# Fitting a nanobody to acyl-CoA-binding protein

A helical surface that mixes greasy side chains with polar and charged ones sets a binder a double problem. It must cover the nonpolar atoms closely, yet find partners for the polar groups it takes away from water. Our target, acyl-CoA-binding protein from Flavobacteriaceae, presents such a surface, and our binder is a 125-residue nanobody. The structures and binding effects described here are computed estimates that await experimental testing.

Target sequence: MDSLDKEFEEAYTKISEEAINLPPDVMLRIYAYYKQATQGLSHKDFENMSQSLKNSFKFNAWTQVSHLSTEEAKREYIKIAHEIFKEN

Starting nanobody: QVQLVESGGGSVQAGGSLRLSCAASGKITSFMAMGWFRQAPGKEREGVAALGVFGGDTYYADSVKGRFTVSLDNAKNTVYLQMNSLKPEDTALYYCAAARYDFDLNLKEETYNYWGQGTQVTVSA

Predicted starting complex, target first:
């Protein structure tokens, strides 16, 4: 496991266990970067989606970051985690 | 802060149907996932079904696939479990649960932060 993957896994765990009371827009961006980092949005995935999912806030957020590479999305996820847990 | 209240449990003969409801006291968008778990007498609690709040994706235990359907009514802050073709082995105390974060929708208890009190479902042969 390389350093980026380790940092991403740590950020995922910390967000999952400790991040509470976040605004919906922040939660949606966390979701979007995670999905882009672990899966990505392909043409095939789009064609297989239900219309309900395609109309959702989660899908809209994901499409906004779908241009990022896996590595770029992991870095953005880690950045959000640092911002959440380092505010004073 | 968040309260989950299940309803709709009861007794039914095998082959019958029931619909469980879980009303959330806070905004449903405080969670990424809602799930249903069950515990039969003398057994460990097991996951039944889960639903992604922001995407509408679902995940089902193999034992209930094709028979149970989980759904969400955002306007009512309520999650439903439609249970069809019920079997005696579905007899259990059914719990509603919510997860703040669940990026890969799953039925792992440790993912879920909030739990209801449970509603009893009894399926007679």
């Amino acid at each position: 496991m390389d350093s980026l993957d380790k940092e991403f896994e740590e950020a995922y765990t910390k967000i999952s266990e400790e991040a509470i009371n976040l605004p919906p827009d922040v939660m949606l961006r966390i979701y979007a970067y995670y999905k882009q980092a672990t899966q990505g949005l392909s043409h095939k995935d789009f064609e297989n989606m239900s219309q309900s999912l395609k109309n959702s806030f989660k899908f809209n957020a994901w499409t906004q970051v779908s241009h990022l590479s896996t590595e770029e999305a992991k870095r953005e996820y880690i950045k959000i985690a640092h911002e959440i847990f380092k505010e004073n | 802060q968040v309260q989950l209240v299940e309803s709709g449990g009861g007794s039914v003969q095998a082959g019958g149907s029931l619909r469980l409801s879980c009303a959330a006291s806070g905004k449903i968008t405080s969670f990424m996932a809602m799930g249903w778990f069950r515990q039969a007498p003398g057994k460990e609690r097991e996951g039944v079904a889960a639903l992604g709040v922001f995407g509408g994706d679902t995940y089902y235990a193999d034992s209930v696939k094709g028979r149970f359907t989980v759904s969400l009514d955002n306007a009512k802050n309520t999650v439903y479990l439609q249970m069809n073709s019920l079997k005696p082995e579905d007899t259990a105390l059914y719990y509603c649960a919510a997860a703040r974060y669940d990026f890969d929708l799953n039925l792992k208890e440790e993912t879920y932060n909030y739990w209801g009190q449970g509603t009893q479902v009894t399926v007679s042969a």

Residues are numbered sequentially along each chain, without an antibody numbering scheme. Each mutant is made from, and compared with, the best design so far, called the incumbent. The first incumbent is the starting nanobody, which the model cannot place reliably on the target.

## 1. Phe54His + Asp57Leu

With Phe54His + Asp57Leu, interaction with the target is predicted to be disfavoured. These CDR2 mutations make a ring more polar and replace a charge with hydrocarbon. Neither parent nor mutant docks convincingly, so contacts cannot explain the decline. The starting design stays.

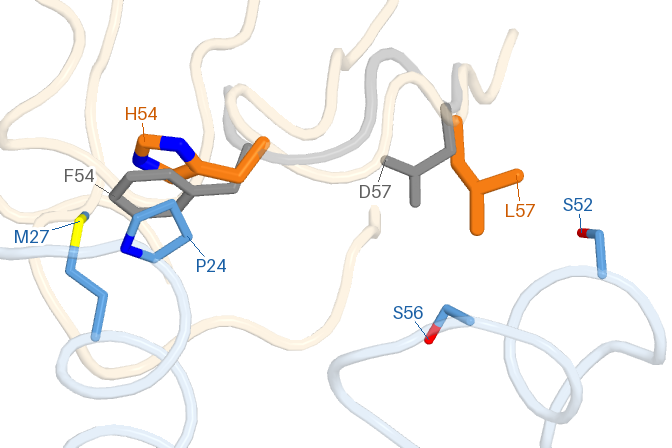
Phe54His + Asp57Leu near target Pro24, Met27, Ser52 and Ser56, with the old binder laid onto the new pose; old side chains are gray, new ones orange and target residues blue. Only one of the repeated predictions is pictured each time, with dashes for its possible hydrogen bonds; only those that persist from model to model count as bonds in the text.

## 2. Gly52Leu

The predicted effect of Gly52Leu, relative to the incumbent, is to reduce binding. Leucine adds bulk to CDR2 and restricts its backbone, but the placement remains too uncertain to show whether either matters. The mutation is dropped.

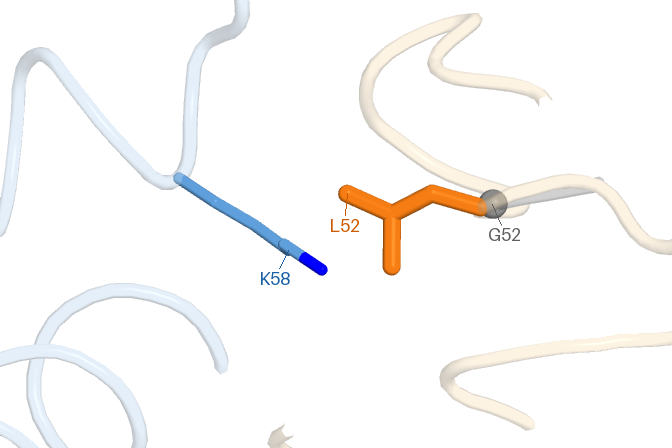
Gly52Leu near target Lys58, with the old binder laid onto the new pose.

## 3. Phe54Tyr + Tyr101Phe

We try Phe54Tyr + Tyr101Phe, and modelled binding rises sharply. One hydroxyl is added in CDR2 and another removed from CDR3, and a well-defined complex now emerges. Binder Tyr54 lies against target Pro24, Met27 and Leu28. Binder Phe101 settles among target Ile15, Ser16, Ala19, Leu22, Met27 and Ile30.

That largely nonpolar cluster plausibly suits a ring with no hydroxyl to strip of water. Because the mutations arrive together, however, neither can take the credit alone. Both pass into the new incumbent.

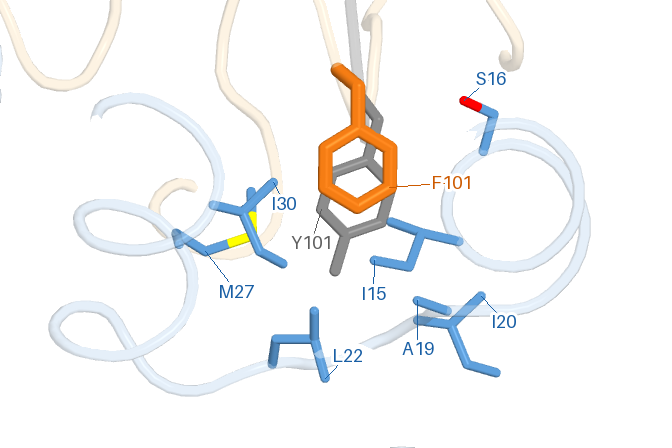
Tyr101Phe among target Ile15, Ser16, Ala19, Ile20, Leu22, Met27 and Ile30.

## 4. Gly55Glu

For Gly55Glu, the predicted outcome is a large loss of affinity. The CDR2 glycine only grazes target Ser52, Ser56 and Lys58, yet with glutamate the binding mode becomes uncertain. A nearby lysine does not guarantee a useful charge pair; the loop may need glycine's small size or backbone freedom. Glycine stays.

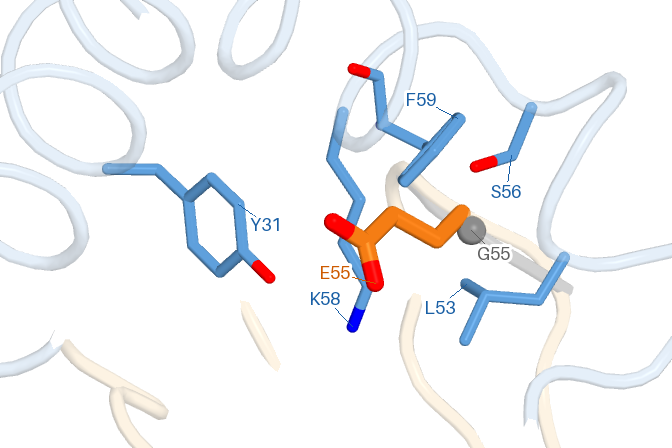
Gly55Glu laid onto the earlier design's pose, near target Tyr31, Leu53, Ser56, Lys58 and Phe59.

## 5. Phe101Met

In this model, Phe101Met appears to leave the binder much worse at binding. Phenylalanine fills the cluster around target Ile15, Leu22, Met27 and Ile30, whereas the methionine mutant has no dependable placement. Both residues are hydrophobic, which suggests that the flat, rigid shape of the ring matters too. Phe101 is retained.

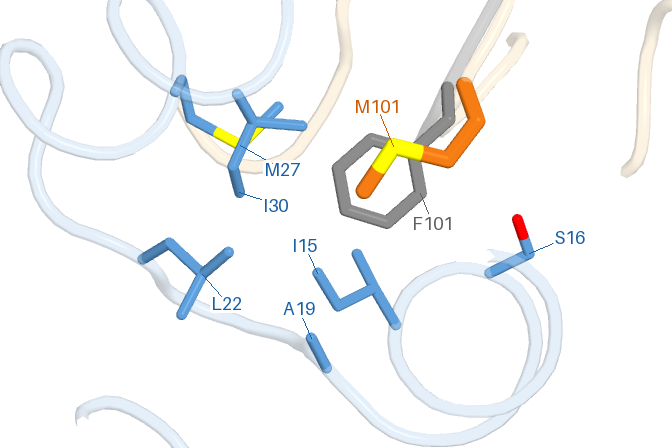
Phe101Met among target Ile15, Ser16, Ala19, Leu22, Met27 and Ile30.

## 6. Tyr54Thr

Under Tyr54Thr, the interaction is expected to be strongly disfavoured. Of the target patch that tyrosine covers, threonine reaches only Leu28, giving up Pro24 and Met27. Binder Phe101 also loses target Leu22.

New contacts appear, including hydrogen bonds from binder Ser30 to target Asn21 and between the backbones of binder Gly55 and target Phe57. They apparently cannot replace the ring's broad packing, and Tyr54 stays.

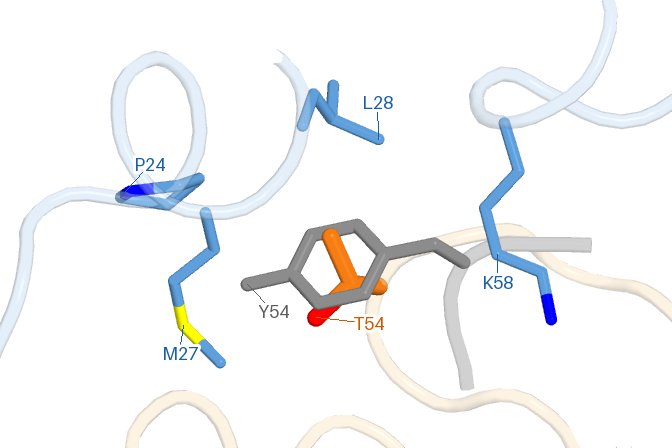
Tyr54Thr beside target Pro24, Met27, Leu28 and Lys58.

## 7. Phe103Tyr

What Phe103Tyr does to predicted binding is improve it. Both rings at this CDR3 position pack against target Tyr12, Ile30, Tyr31 and Tyr34. Tyrosine adds a hydrogen bond to target Tyr77, while the bond from its backbone to target Lys35 drops out.

The likely advantage is that the hydroxyl finds a polar partner without disturbing the aromatic fit. This mutant becomes the incumbent.

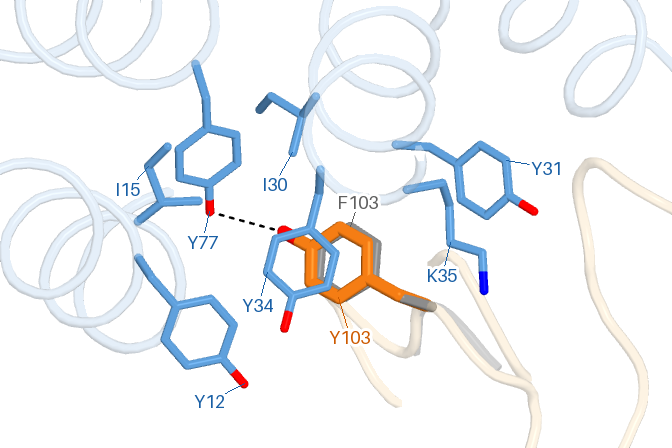
Phe103Tyr among target Tyr12, Ile15, Ile30, Tyr31, Tyr34, Lys35 and Tyr77.

## 8. Phe31Ala

On trying Phe31Ala, we see computed binding drop steeply. The binder's CDR1 phenylalanine merely brushes target Met27, but without it the model cannot settle on a complex. So faint a contact does not explain the loss; perhaps the ring supports the binder's own loops. It is kept.

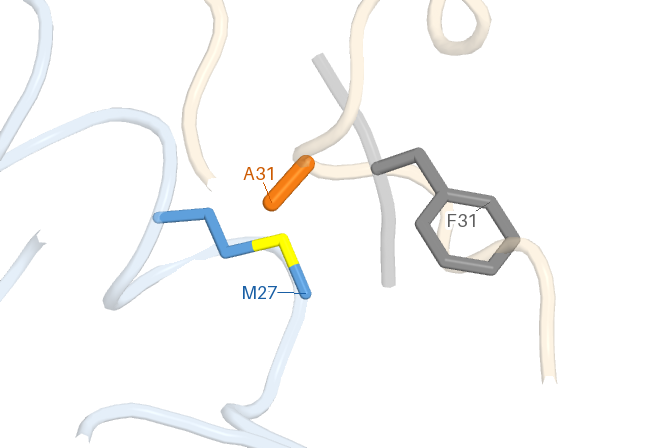
Phe31Ala near target Met27.

## 9. Tyr54Asn + Arg100Lys

The prediction for Tyr54Asn + Arg100Lys is a large loss of affinity. Asparagine still touches target Pro24 and Leu28, but loses Met27 and the packing and backbone hydrogen bond that Tyr54 makes with target Lys58 in the incumbent. In CDR3, lysine preserves arginine's hydrogen bonds to the backbone of target Ser16 and Ala19, but not its packing on Ile20.

Binder Phe101 again loses target Leu22, and gains elsewhere do not compensate. Either mutation could be responsible, and neither is adopted.

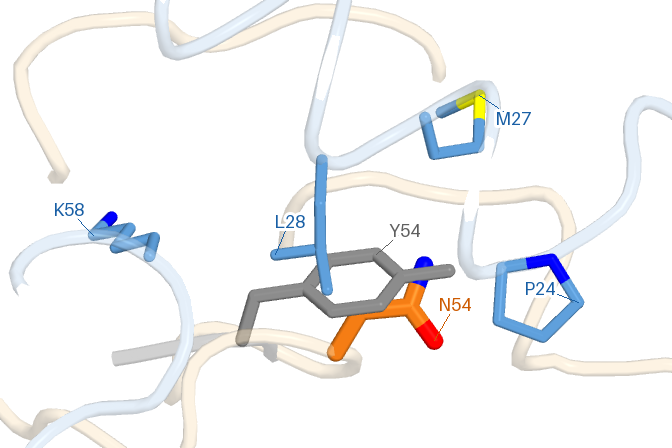
Tyr54Asn beside target Pro24, Met27, Leu28 and Lys58.

## 10. Tyr103Asp

Tyr103Asp appears, in the model, to make the nanobody a far poorer binder. Aspartate hydrogen-bonds to target Tyr31 and forms a salt bridge with target Lys58, but abandons Tyr12, Ile30, Tyr34 and Tyr77. The binder shifts, and Lys58 loses its existing bonds to binder Tyr54 and Asp57.

The new salt bridge thus comes at the expense of an old one, and a small carboxylate probably cannot fill the space left by a ring. The incumbent stands.

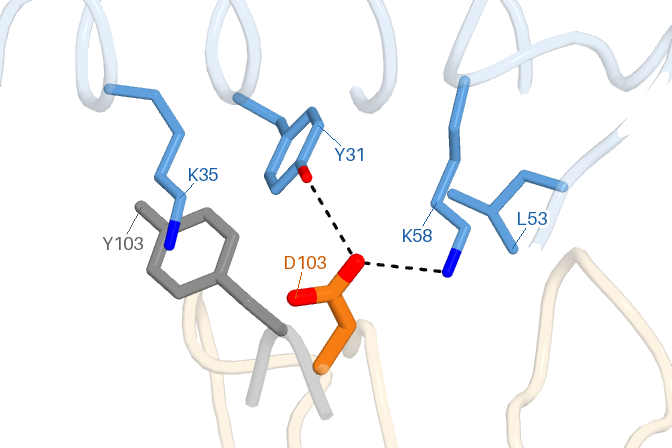
Tyr103Asp near target Tyr31, Lys35, Leu53 and Lys58, with the old binder laid onto the new pose.

## 11. Arg100Phe

With Arg100Phe, association is predicted to be strongly disfavoured. Phenylalanine keeps the packing on target Ile20 but cannot donate hydrogen bonds to the backbone of Ser16 and Ala19. Contacts also lapse between binder Thr29 and target Pro24, binder Phe101 and target Ser16, and the backbones of binder Tyr54 and target Lys58.

Where a target helix gives way to a loop, exposed carbonyls seem to need a donor. Arginine stays.

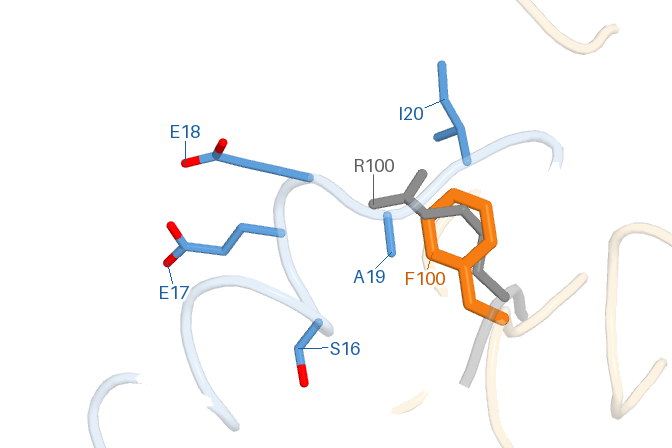
Arg100Phe beside target Ser16, Glu17, Glu18, Ala19 and Ile20.

## 12. Arg100Tyr

The computed effect of Arg100Tyr is to reduce binding greatly. Tyrosine also packs on target Ile20, yet its hydroxyl restores neither backbone hydrogen bond. Binder Met32 and Tyr54 both lose target Met27, although Met32 gains target Lys58.

A donor evidently needs the right geometry, which arginine's flexible chain and broad guanidinium group may supply. The mutant is set aside.

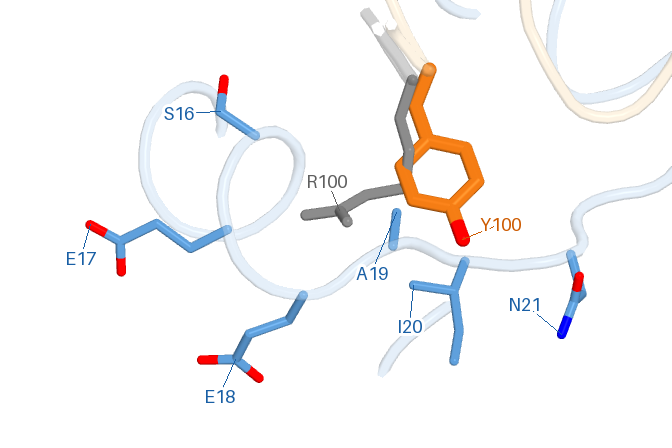
Arg100Tyr beside target Ser16, Glu17, Glu18, Ala19, Ile20 and Asn21.

## 13. Asp102Ser

We try Asp102Ser, and binding rises according to the model. Neither side chain at this CDR3 position makes a lasting contact with the target. Elsewhere, the backbone of binder Tyr54 gains a hydrogen bond to that of target Phe57, and the backbone of binder Tyr103 bonds to target Lys35.

The benefit is presumably indirect: removing a charge between Phe101 and Tyr103 may let the loop seat better. Ser102 joins the incumbent.

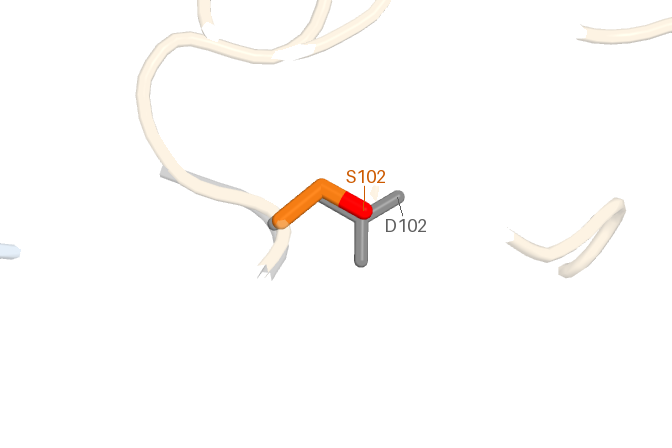
Asp102Ser, with no target residue close enough to be drawn.

## 14. Gly55Trp

For Gly55Trp, a large loss of affinity is predicted. Glycine sits lightly beside target Leu53, Ser56 and Lys58, while tryptophan reaches target Tyr31, Leu41 and Met49 in a shifted complex. Binder Tyr54 picks up target Tyr31 but loses Pro24 and its backbone bonds to Phe57 and Lys58.

The added hydrophobic contact seems to cost CDR2 its alignment. Glycine is retained.

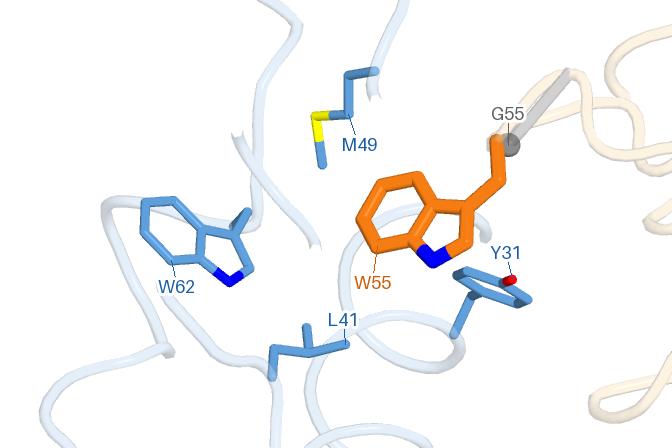
Gly55Trp near target Tyr31, Leu41, Met49 and Trp62, with the old binder laid onto the new pose.

## 15. Phe31Ile + Arg100Trp

In this model, Phe31Ile + Arg100Trp leaves the binder much less able to bind. The mutations replace a ring that skims target Met27 and the arginine that bonds to the target backbone at Ser16 and Ala19. No trustworthy complex results. Both positions have already proved sensitive alone, so we cannot divide the blame, and both mutations are discarded.

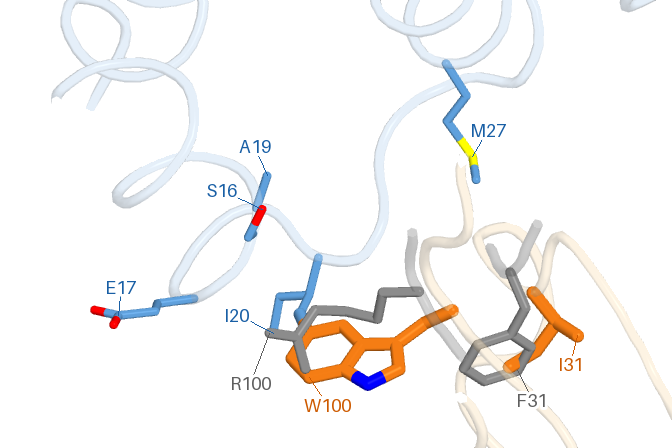
Phe31Ile + Arg100Trp near target Ser16, Glu17, Ala19, Ile20 and Met27.

## 16. Gly55Asp + Arg100Lys

Under Gly55Asp + Arg100Lys, the modelled interaction is heavily disfavoured. The new aspartate packs on target Leu53 and pairs with target Lys58, but binder Asp57 loses those very contacts. Binder Tyr54 also loses its backbone bond to target Phe57. Lysine at binder position 100 holds target Ala19 while releasing Ser16 and Ile20.

CDR2 appears to trade contacts as CDR3 sheds them, though the two effects cannot be separated. The incumbent is unchanged.

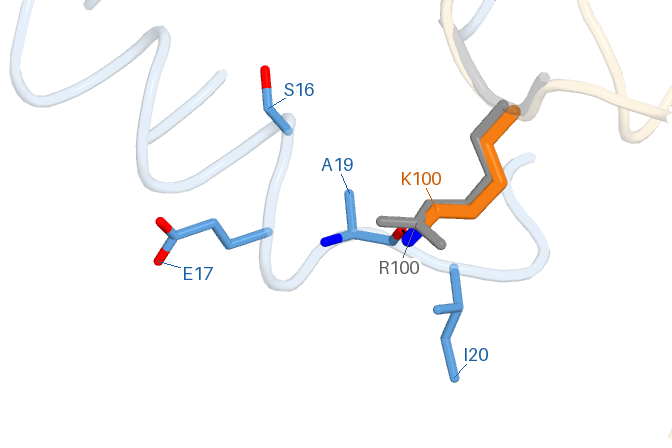
Arg100Lys beside target Ser16, Glu17, Ala19 and Ile20.

## 17. Tyr103Arg

What Tyr103Arg does to expected binding is reduce it severely. In the incumbent, the tyrosine packs on target Ile30, Tyr31 and Tyr34, and its backbone bonds to Lys35. With arginine, the docking becomes unreliable. Since charges of both signs fare badly here, the site probably prefers a neutral ring. Tyr103 stays.

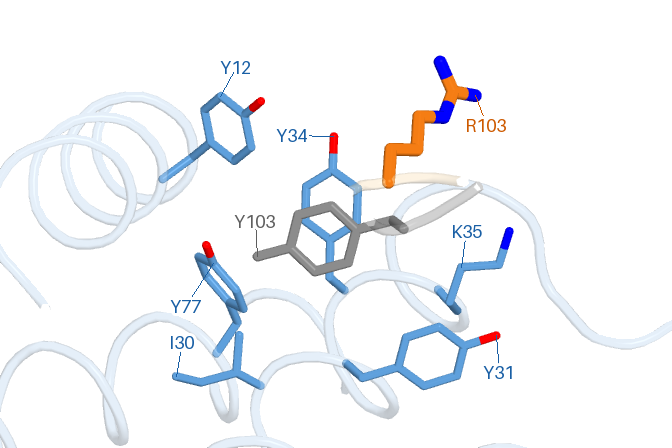
Tyr103Arg laid onto the earlier design's pose, among target Tyr12, Ile30, Tyr31, Tyr34, Lys35 and Tyr77.

## 18. Met32Leu

We try Met32Leu, and predicted binding falls markedly. Both CDR1 side chains pack on target Met27 and Tyr31, but binder Thr29 loses target Pro24, and binder Tyr103 loses its backbone bond to target Lys35. Branched leucine may nudge the neighbouring loops, though the contacts only partly explain so large an effect. Methionine is kept.

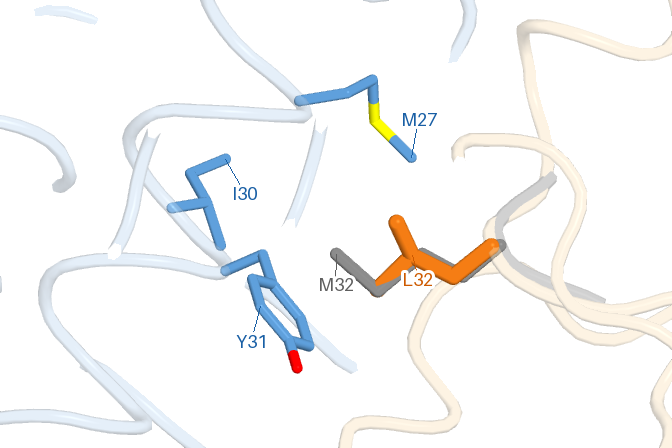
Met32Leu beside target Met27, Ile30 and Tyr31.

## The final design and what the target favours

The best design is mutant 13, carrying Phe54Tyr + Tyr101Phe + Asp102Ser + Phe103Tyr. It has a confidently modelled interface and is predicted to bind far better than the start.

Final nanobody: QVQLVESGGGSVQAGGSLRLSCAASGKITSFMAMGWFRQAPGKEREGVAALGVYGGDTYYADSVKGRFTVSLDNAKNTVYLQMNSLKPEDTALYYCAAARFSYDLNLKEETYNYWGQGTQVTVSA

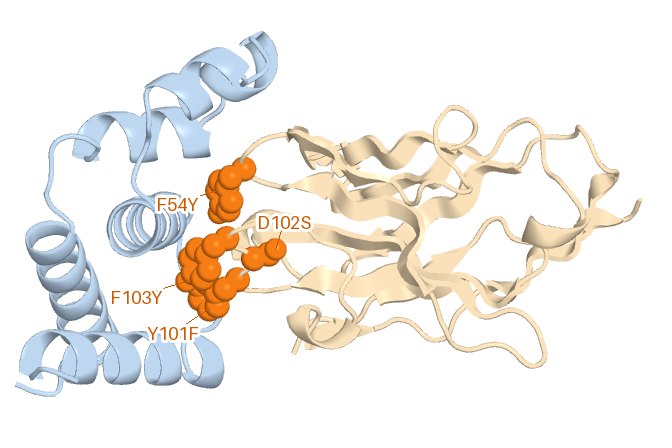
The whole final complex, with the target pale blue, the binder pale orange and the side chains that differ from the start as orange spheres.

The predictions favour an interface built on aromatic rings. Binder position 101 suits phenylalanine, in the cluster around target Ile15, Leu22, Met27 and Ile30. Position 54 suits tyrosine, covering target Pro24, Met27 and Leu28 while its backbone bonds to Phe57 and Lys58. Position 103 suits tyrosine against target Ile30, Tyr31 and Tyr34, although its hydrogen bond to Tyr77 does not persist in the final model. Binder Met32 and Thr29 extend the packing over target Met27 and Pro24, respectively.

Polar contacts complete the fit. Binder Arg100 donates hydrogen bonds to the target backbone at Ser16 and Ala19, and binder Asp57 and Asp104 pair with target Lys58 and Lys35, respectively. The predictions also favour keeping binder Gly55 and Phe31, despite their faint contacts, and serine over aspartate at 102.

They argue against small side chains at binder position 54, methionine at 101, leucine at 32, charges at 103 and rings at 100. Above all, they disfavour new contacts won by displacing those already in place.